# Changing a minibinder against a Chroococcales nucleotidyltransferase

The target is a nucleotidyltransferase from Chroococcales.

Target sequence: MRKDGERVQDIQEAILRIEKYSIRGKNVFLQDELIQTWILHHLQIIGEASRAMSEDFVNSHPEIEWLDIADFRNVIVHEYFQKTL

Starting minibinder sequence: MSEEEIEELYEETEKKIDEMAKELEEKAKKGELSPIQKSLFQMMKLGFKILKTQPISPEDKEKIAKGIFSLYDIIKIV

A model of the two together, with the target as the first chain:
């Protein structure tokens, strides 16, 4: 379906952007809040694209826990507040 | 790089990703992954499935595989 193809491209681009920023090294990632925020943003894009996948695409990949991907935003909010509070 | 060398790199890359996935799956079964690590692991698995099933150029396959390695590295530090 055309919609699934666009979502796959979104995921591919998000993965590439995560790699581009993480290549700066683990120490930079741990100390640079802008890089952390940008990486989290692209991870949320993967979550949103995963939610928009058709049932046919989701059912053809049952080894993936799709709800875990789609719920990423809620997981980040919960873990972030517990960690900082 | 020859076609044989490129093909060997793909096989080694897929094998490495499979080993990373098996390690993380075992940790998940033992309850050793946090909620954020679980989400990242499933994103890593999705990226790998896309890499294997979609028509992607050899150069883009290498870049996406490195992106999957980056997800694995992030899992280890969060």
């Amino acid at each position: 379906m055309r919609k699934d193809g666009e979502r796959v491209q979104d995921i591919q681009e998000a993965i590439l952007r995560i790699e581009k920023y993480s290549i700066r090294g683990k120490n930079v990632f741990l100390q640079d809040e802008l890089i952390q925020t940008w990486i989290l943003h692209h991870l949320q894009i993967i979550g949103e694209a995963s939610r928009a996948m058709s049932e046919d695409f989701v059912n053809s990949h049952p080894e993936i826990e799709w709800l875990d991907i789609a719920d990423f935003r809620n997981v980040i909010v919960h873990e972030y507040f517990q960690k900082t509070l | 790089m020859s076609e044989e060398e490129i093909e060997e790199l793909y096989e080694e890359t897929e094998k490495k990703i499979d080993e990373m996935a098996k390690e993380l799956e075992e940790k998940a079964k033992k309850g050793e992954l946090s909620p954020i690590q679980k989400s990242l692991f499933q994103m890593m698995k999705l990226g790998f499935k896309i890499l294997k099933t979609q028509p992607i150029s050899p150069e883009d396959k290498e870049k996406i595989a490195k992106g999957i390695f980056s997800l694995y590295d992030i899992i280890k530090i969060v």

Nothing here has been measured: every structure and every effect on binding is a model's prediction.

## Pro35Arg, Ile36Val and Leu46Ser

In the binder's second helix, Pro35 touches the target's Val75, Ile36 touches its Val75 and Ile76, and Leu46 sits among its Ile11, Ile64, Trp66 and Ile69. Do these changes weaken predicted binding?

Yes, greatly, and no reliable pose emerges. Putting small, polar serine in a hydrophobic pocket is a plausible cause, though the three changes cannot be separated.

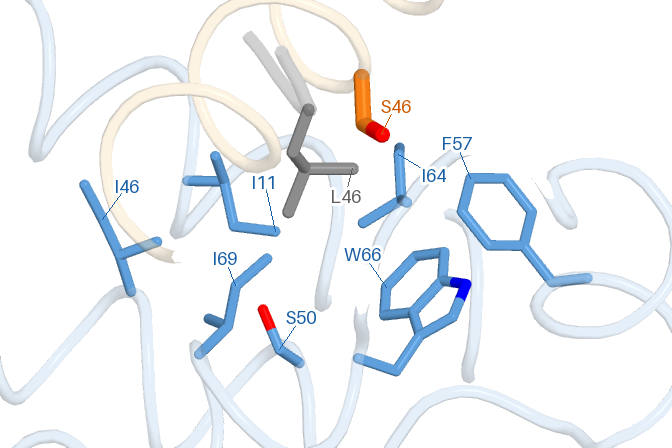
Leu46Ser overlaid on the earlier pose, with the old side chain gray, the new one orange, and target residues including Ile11, Trp66 and Ile69 blue. The close-ups each come from a single predicted structure, whose polar contacts are dashed; the text goes by what most predictions agree on, which may be fewer bonds.

## Ile36Val, Lys63Gln and Ile74Val

Binder Ile36 meets the target's Val75 and Ile76. In the binder's third helix, Lys63 rests on target Leu16, while Ile74 grazes target Ile18 and Ile39. Where does this variant rank in predicted binding?

Below the starting design, with its placement uncertain. Each side chain gets shorter, which may loosen the packing.

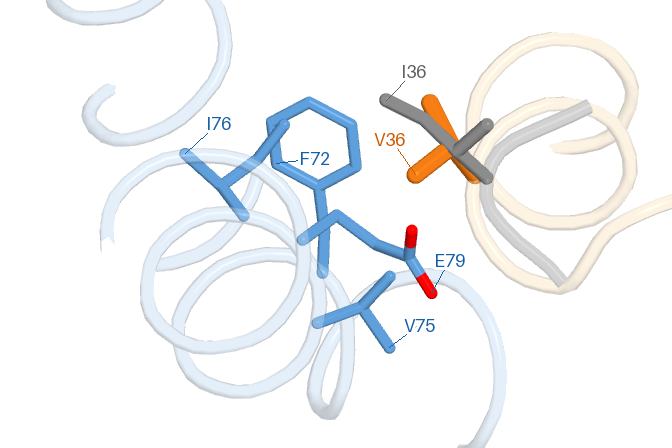
Ile36Val with target Phe72, Val75, Ile76 and Glu79.

## Asp73Ser

Asp73, in the binder's third helix, has no lasting contact with the target. Is serine a predicted improvement or a regression?

A large regression, and the model cannot settle on a pose. The contacts do not explain why.

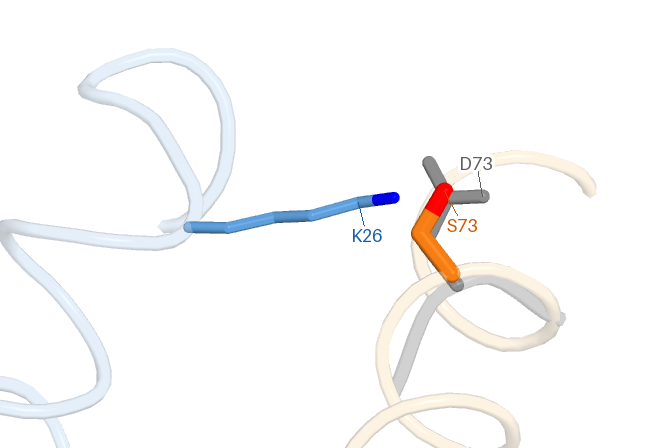
Asp73Ser overlaid on the earlier pose, with target Lys26.

## Lys45Leu, Leu46Trp and Ser70Lys

Binder Lys45 hydrogen-bonds to the backbone of target Glu63, Leu46 fills the pocket by target Trp66, and Ser70 hydrogen-bonds to target Ser22. Should we expect tighter or looser binding?

Looser, with no dependable pose. Leucine cannot make lysine's side-chain hydrogen bond, and the other replacements may be too bulky.

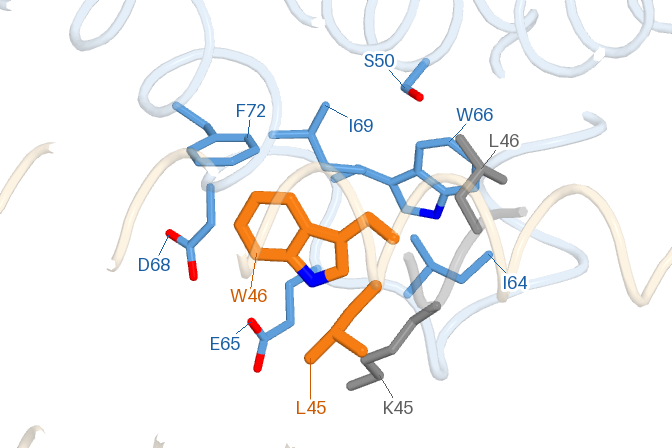
Leu46Trp and Lys45Leu with target Ile64, Glu65, Trp66 and Ile69.

## Ser39Met, Leu46Phe and Ser70Gly

Binder Ser39 hydrogen-bonds to the backbone of target Asp68 and touches target Phe72. Leu46 occupies its hydrophobic pocket, and Ser70 bonds to target Ser22. Is this variant predicted to bind more strongly?

No, far more weakly, and its position is unresolved. Both serine hydroxyls are gone, and a rigid ring may fit the pocket poorly.

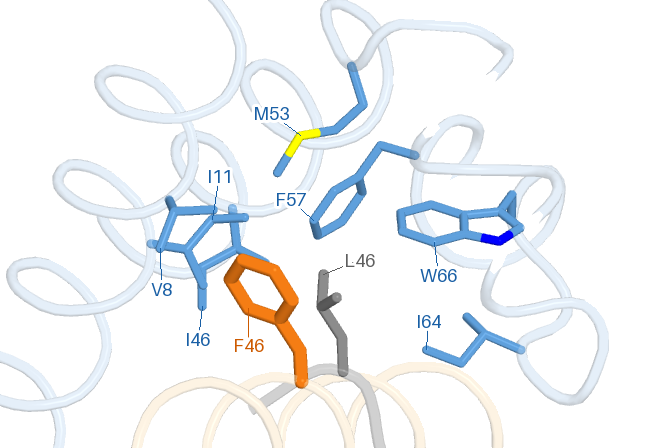
Leu46Phe overlaid on the earlier pose, with target Ile11, Ile46, Ile64 and Trp66.

## Glu25Arg, Ile36Leu and Val78Asn

Binder Ile36 lies against target Val75 and Ile76. Neither Glu25, in the binder's first helix, nor Val78, at its tail, steadily touches the target. Do the changes help or hurt predicted binding?

They help greatly, and this becomes the working design. Leu36 meets target Phe72 and Val75, binder Ile64 gains target Ile15, and Arg25 and Asn78 make no steady contact. Leucine may suit the helix and this hydrophobic patch better, but the credit belongs to the set.

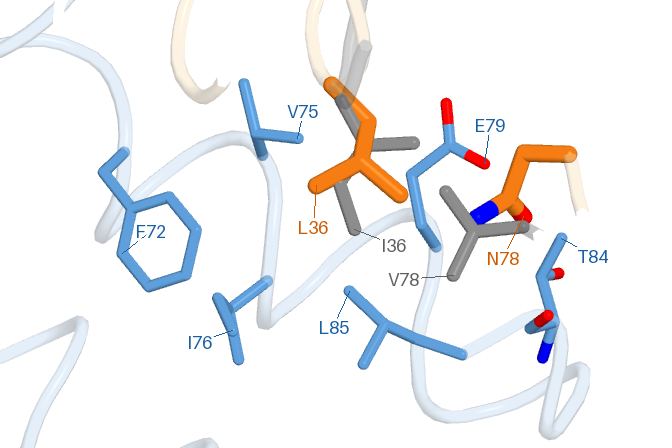
Ile36Leu and Val78Asn with target Phe72, Val75, Ile76 and Glu79.

## Lys49Gly, Asp60Leu and Lys63Tyr

Binder Lys49 touches target His61 and forms a salt bridge with target Glu63. Asp60 brushes target Leu16, and Lys63 now lies across target Leu16 and Glu19. Might these changes weaken the modelled binding?

Yes, sharply, leaving no trustworthy pose. Glycine may destabilize the helix, and tyrosine removes a positive charge beside target Glu19.

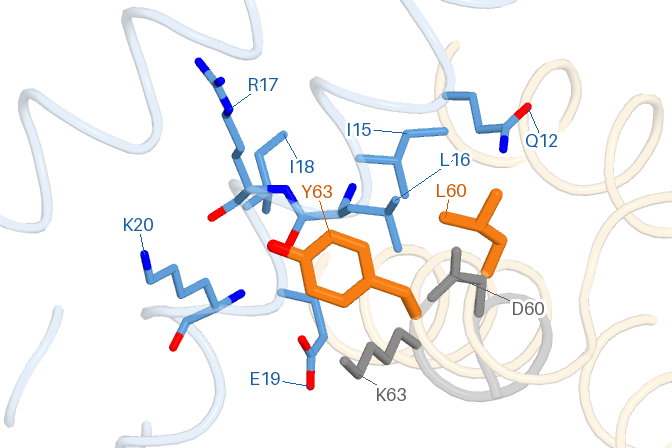
Lys63Tyr and Asp60Leu overlaid on the earlier pose, with target Leu16, Glu19 and Lys20.

## Gln42Glu, Asp60Met and Lys66Glu

Binder Gln42 hydrogen-bonds to the backbone of target Glu65 and touches target Asp68 and Ile69. Asp60 skims target Leu16, and Lys66 leans on target Glu19. How does the variant's predicted binding compare with the working design's?

It falls far below, and the model cannot place it reliably. Both new glutamates would face acidic target residues, so repulsion is a likely contributor.

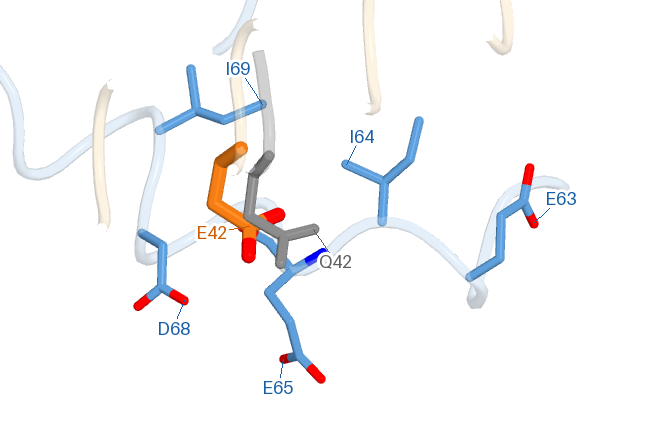
Gln42Glu overlaid on the earlier pose, with target Glu65, Asp68 and Ile69.

## Lys49Leu

Lys49, in the binder's second helix, rests on target His61 and pairs with target Glu63. Does leucine bring a predicted improvement or a regression?

An improvement, and it joins the working design. Leu49 keeps the His61 contact without the salt bridge, and binder Leu36 picks up target Glu79. Nonpolar packing seems worth more here than the charge pair, perhaps because water competes for exposed charges.

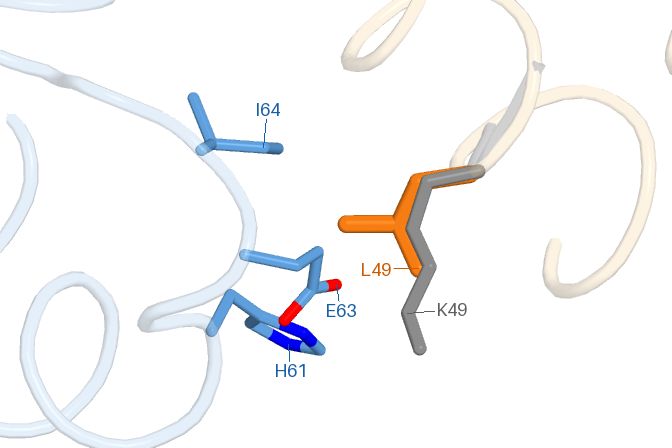
Lys49Leu with target His61, Glu63 and Ile64.

## Leu49Lys, Lys63Gln and Ile77Leu

Binder Leu49 touches target His61, Lys63 spans target Leu16 and Glu19, and Ile77, in the tail, meets target Lys26, Phe29 and Leu30. Is the modelled binding tighter or looser?

Much looser. Lys49 restores its salt bridge and Leu77 keeps the same partners, but Gln63 loses Glu19. Undoing the previous step probably costs something, as may removing the charge at binder position 63.

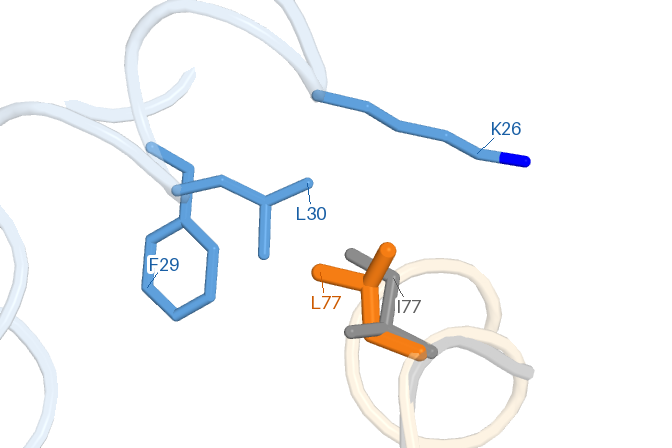
Ile77Leu with target Lys26, Phe29 and Leu30.

## Lys38Arg, Gln54Asn and Ile74Leu

Binder Lys38 rests on target Asp68, the loop residue Gln54 touches target Val8, and Ile74 just reaches target Ile39. Is this a stronger binder in the model?

No, about equivalent, so the working design stays. Arg38 forms a salt bridge with Asp68 and Leu74 meets target Phe29. However, Asn54 only grazes Val8, binder Ile50 loses target Gln12, and binder Leu36 loses target Glu79. Gains and losses may cancel.

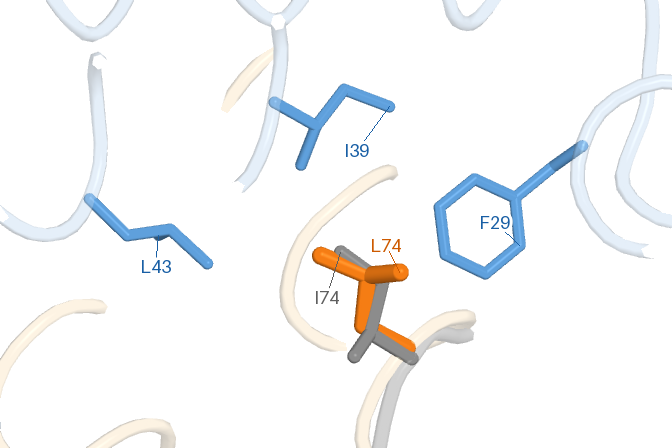
Ile74Leu with target Phe29, Ile39 and Leu43.

## Leu40Tyr, Gln42Asn and Lys63Arg

Binder Leu40 touches target Leu43, Gln42 bonds to the backbone of target Glu65, and Lys63 covers target Leu16 and Glu19. Does this step help or hurt predicted binding?

It helps, and all three changes enter the working design. Tyr40 lies against target Phe72, while binder Leu36 gives up that contact. Asn42 keeps its backbone bond and adds a hydrogen bond to target Asp68. Arg63 bonds to the backbone of Leu16 and forms a salt bridge with Glu19. Aromatic packing and better polar pairing could both contribute, though no change is tested alone.

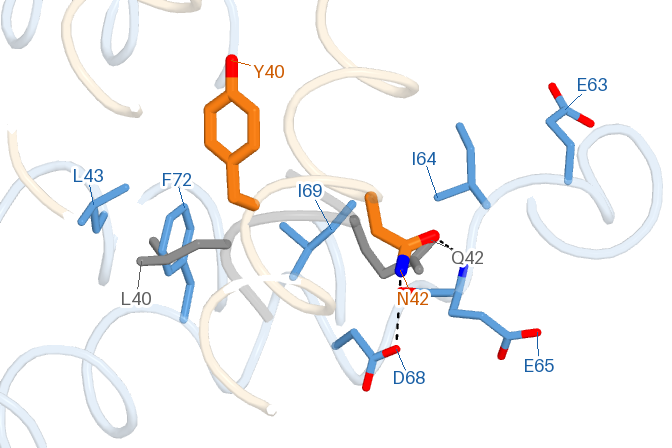
Gln42Asn and Leu40Tyr with target Leu43, Glu65, Asp68 and Phe72.

## Tyr40His, Asp60Ser and Leu71Lys

Binder Tyr40 and, from the third helix, Leu71 both press on target Phe72, while Asp60 now rests on target Leu16. Would these changes weaken predicted binding?

Yes, by a wide margin. His40 retains Phe72, but Ser60 hardly reaches Leu16, and Lys71 only brushes target Ile15, Ile18 and Ser22. Binder Ser39 also trades its bond to the backbone of target Asp68 for another bond to that residue. A charge in this largely hydrophobic spot may be unsettling the interface.

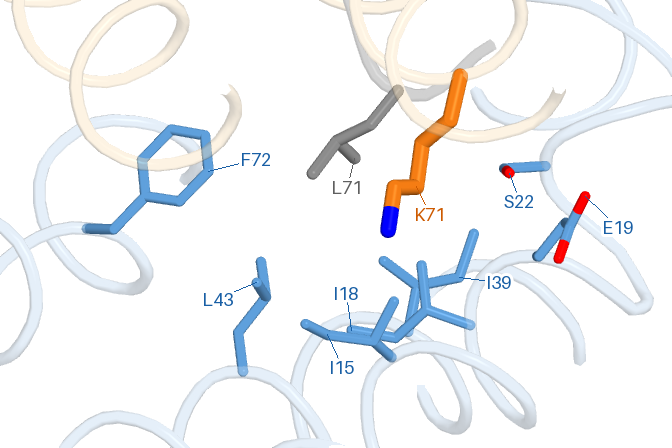
Leu71Lys with target Ile15, Ile18, Ser22 and Phe72.

## Leu71Glu

Here only binder Leu71, a partner of target Phe72, changes. How does glutamate rank in predicted binding?

Far below the working design. Glu71 has no steady target contact, binder Ser39 loses its bond to the backbone of target Asp68, and binder Ile50 leaves target Val8. Together with the lysine variant, this suggests that the position needs a hydrophobic side chain.

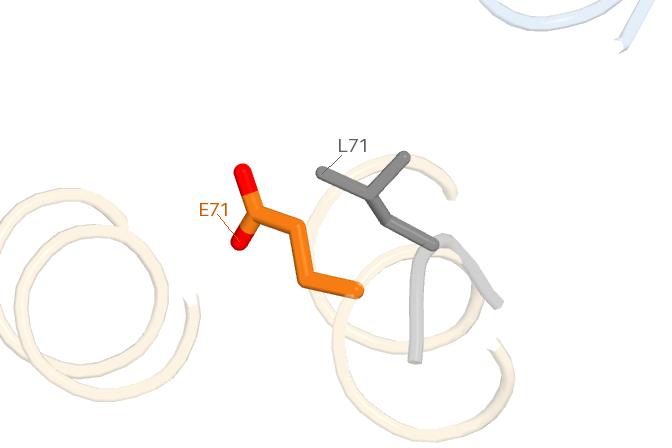
Leu71Glu with the old binder overlaid on the new pose and no target residue near enough to draw.

## Leu36Glu, Arg63Lys and Ile74Leu

Binder Leu36 now touches target Val75 and Ile76, Arg63 bonds to target Leu16 and Glu19, and Ile74 meets target Ser22 and Phe29. Is this a predicted improvement or a regression?

A regression. Glu36 loses Ile76 and sits near the like charge of target Glu79, while Lys63 lacks arginine's hydrogen bond and salt bridge. Leu74 keeps Phe29, reaches target Lys26 and bonds through its backbone to target Tyr80, apparently too little to compensate.

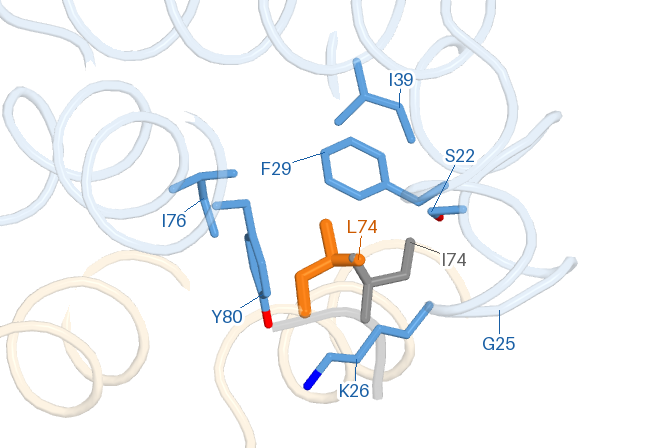
Ile74Leu with target Ser22, Lys26, Phe29 and Tyr80.

## Gln54His

Gln54, in the loop between the binder's second and third helices, touches target Val8. Does histidine give tighter or looser predicted binding?

Far looser. His54 still touches Val8, so the local contacts offer no explanation. Farther away, binder Ile75 loses target Phe72 and binder Lys76 loses its backbone bond to target Tyr80, hinting at a shifted pose.

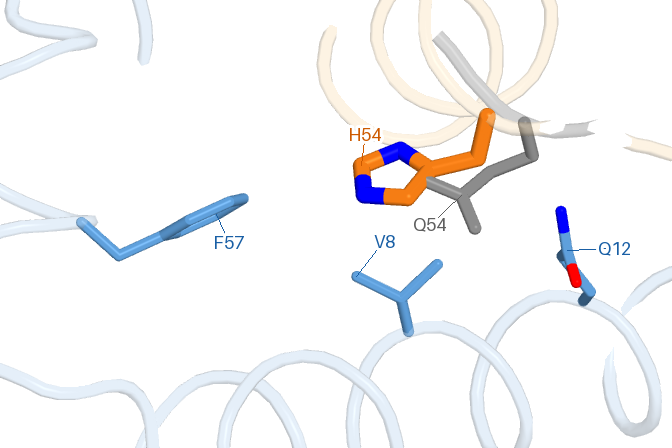
Gln54His with target Val8, Gln12 and Phe57.

## What this target wants from a binder

The best design carries Glu25Arg, Ile36Leu, Leu40Tyr, Gln42Asn, Lys49Leu, Lys63Arg and Val78Asn. It is predicted to bind far better than the start, with a confidently modelled interface.

Final sequence: MSEEEIEELYEETEKKIDEMAKELREKAKKGELSPLQKSYFNMMKLGFLILKTQPISPEDKERIAKGIFSLYDIIKIN

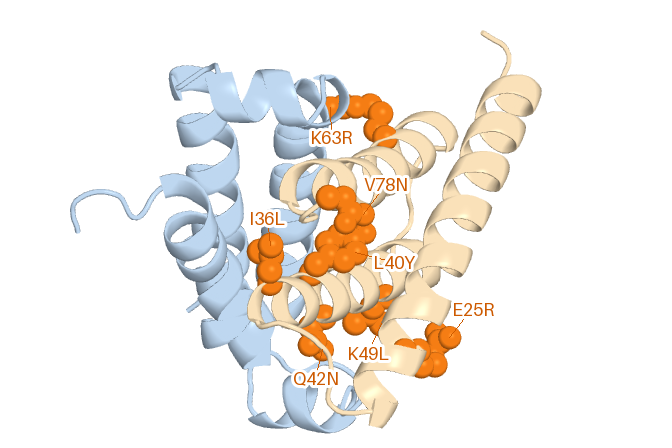
The final complex, with the target pale blue, the binder pale orange and the side chains that differ from the start as orange spheres.

The predictions favor a hydrophobic core supplied by the binder's second and third helices. Binder Tyr40, Met43, Leu71 and Ile75 surround target Phe72, and Leu36 covers target Val75 and Ile76. Binder Leu46 fills the pocket by target Trp66, while Ile50 and Ile64 pack near target Ile11 and Ile15, respectively. Against target His61, leucine is preferred to lysine at binder position 49.

Around that core, the favored designs offer hydrogen-bond donors and positive charge. Binder Ser39, Asn42 and Lys45 engage the target's acidic stretch from Glu63 to Asp68, Arg63 pairs with target Glu19, and Ser70 bonds to target Ser22.

The predictions argue against glutamate at binder position 71, histidine at 54 and serine at 73, each very costly on its own. Evidence from combined changes also cautions against lysine at 71, glutamate at 36, 42 or 66, an uncharged residue at 63, and serine or a large ring at 46.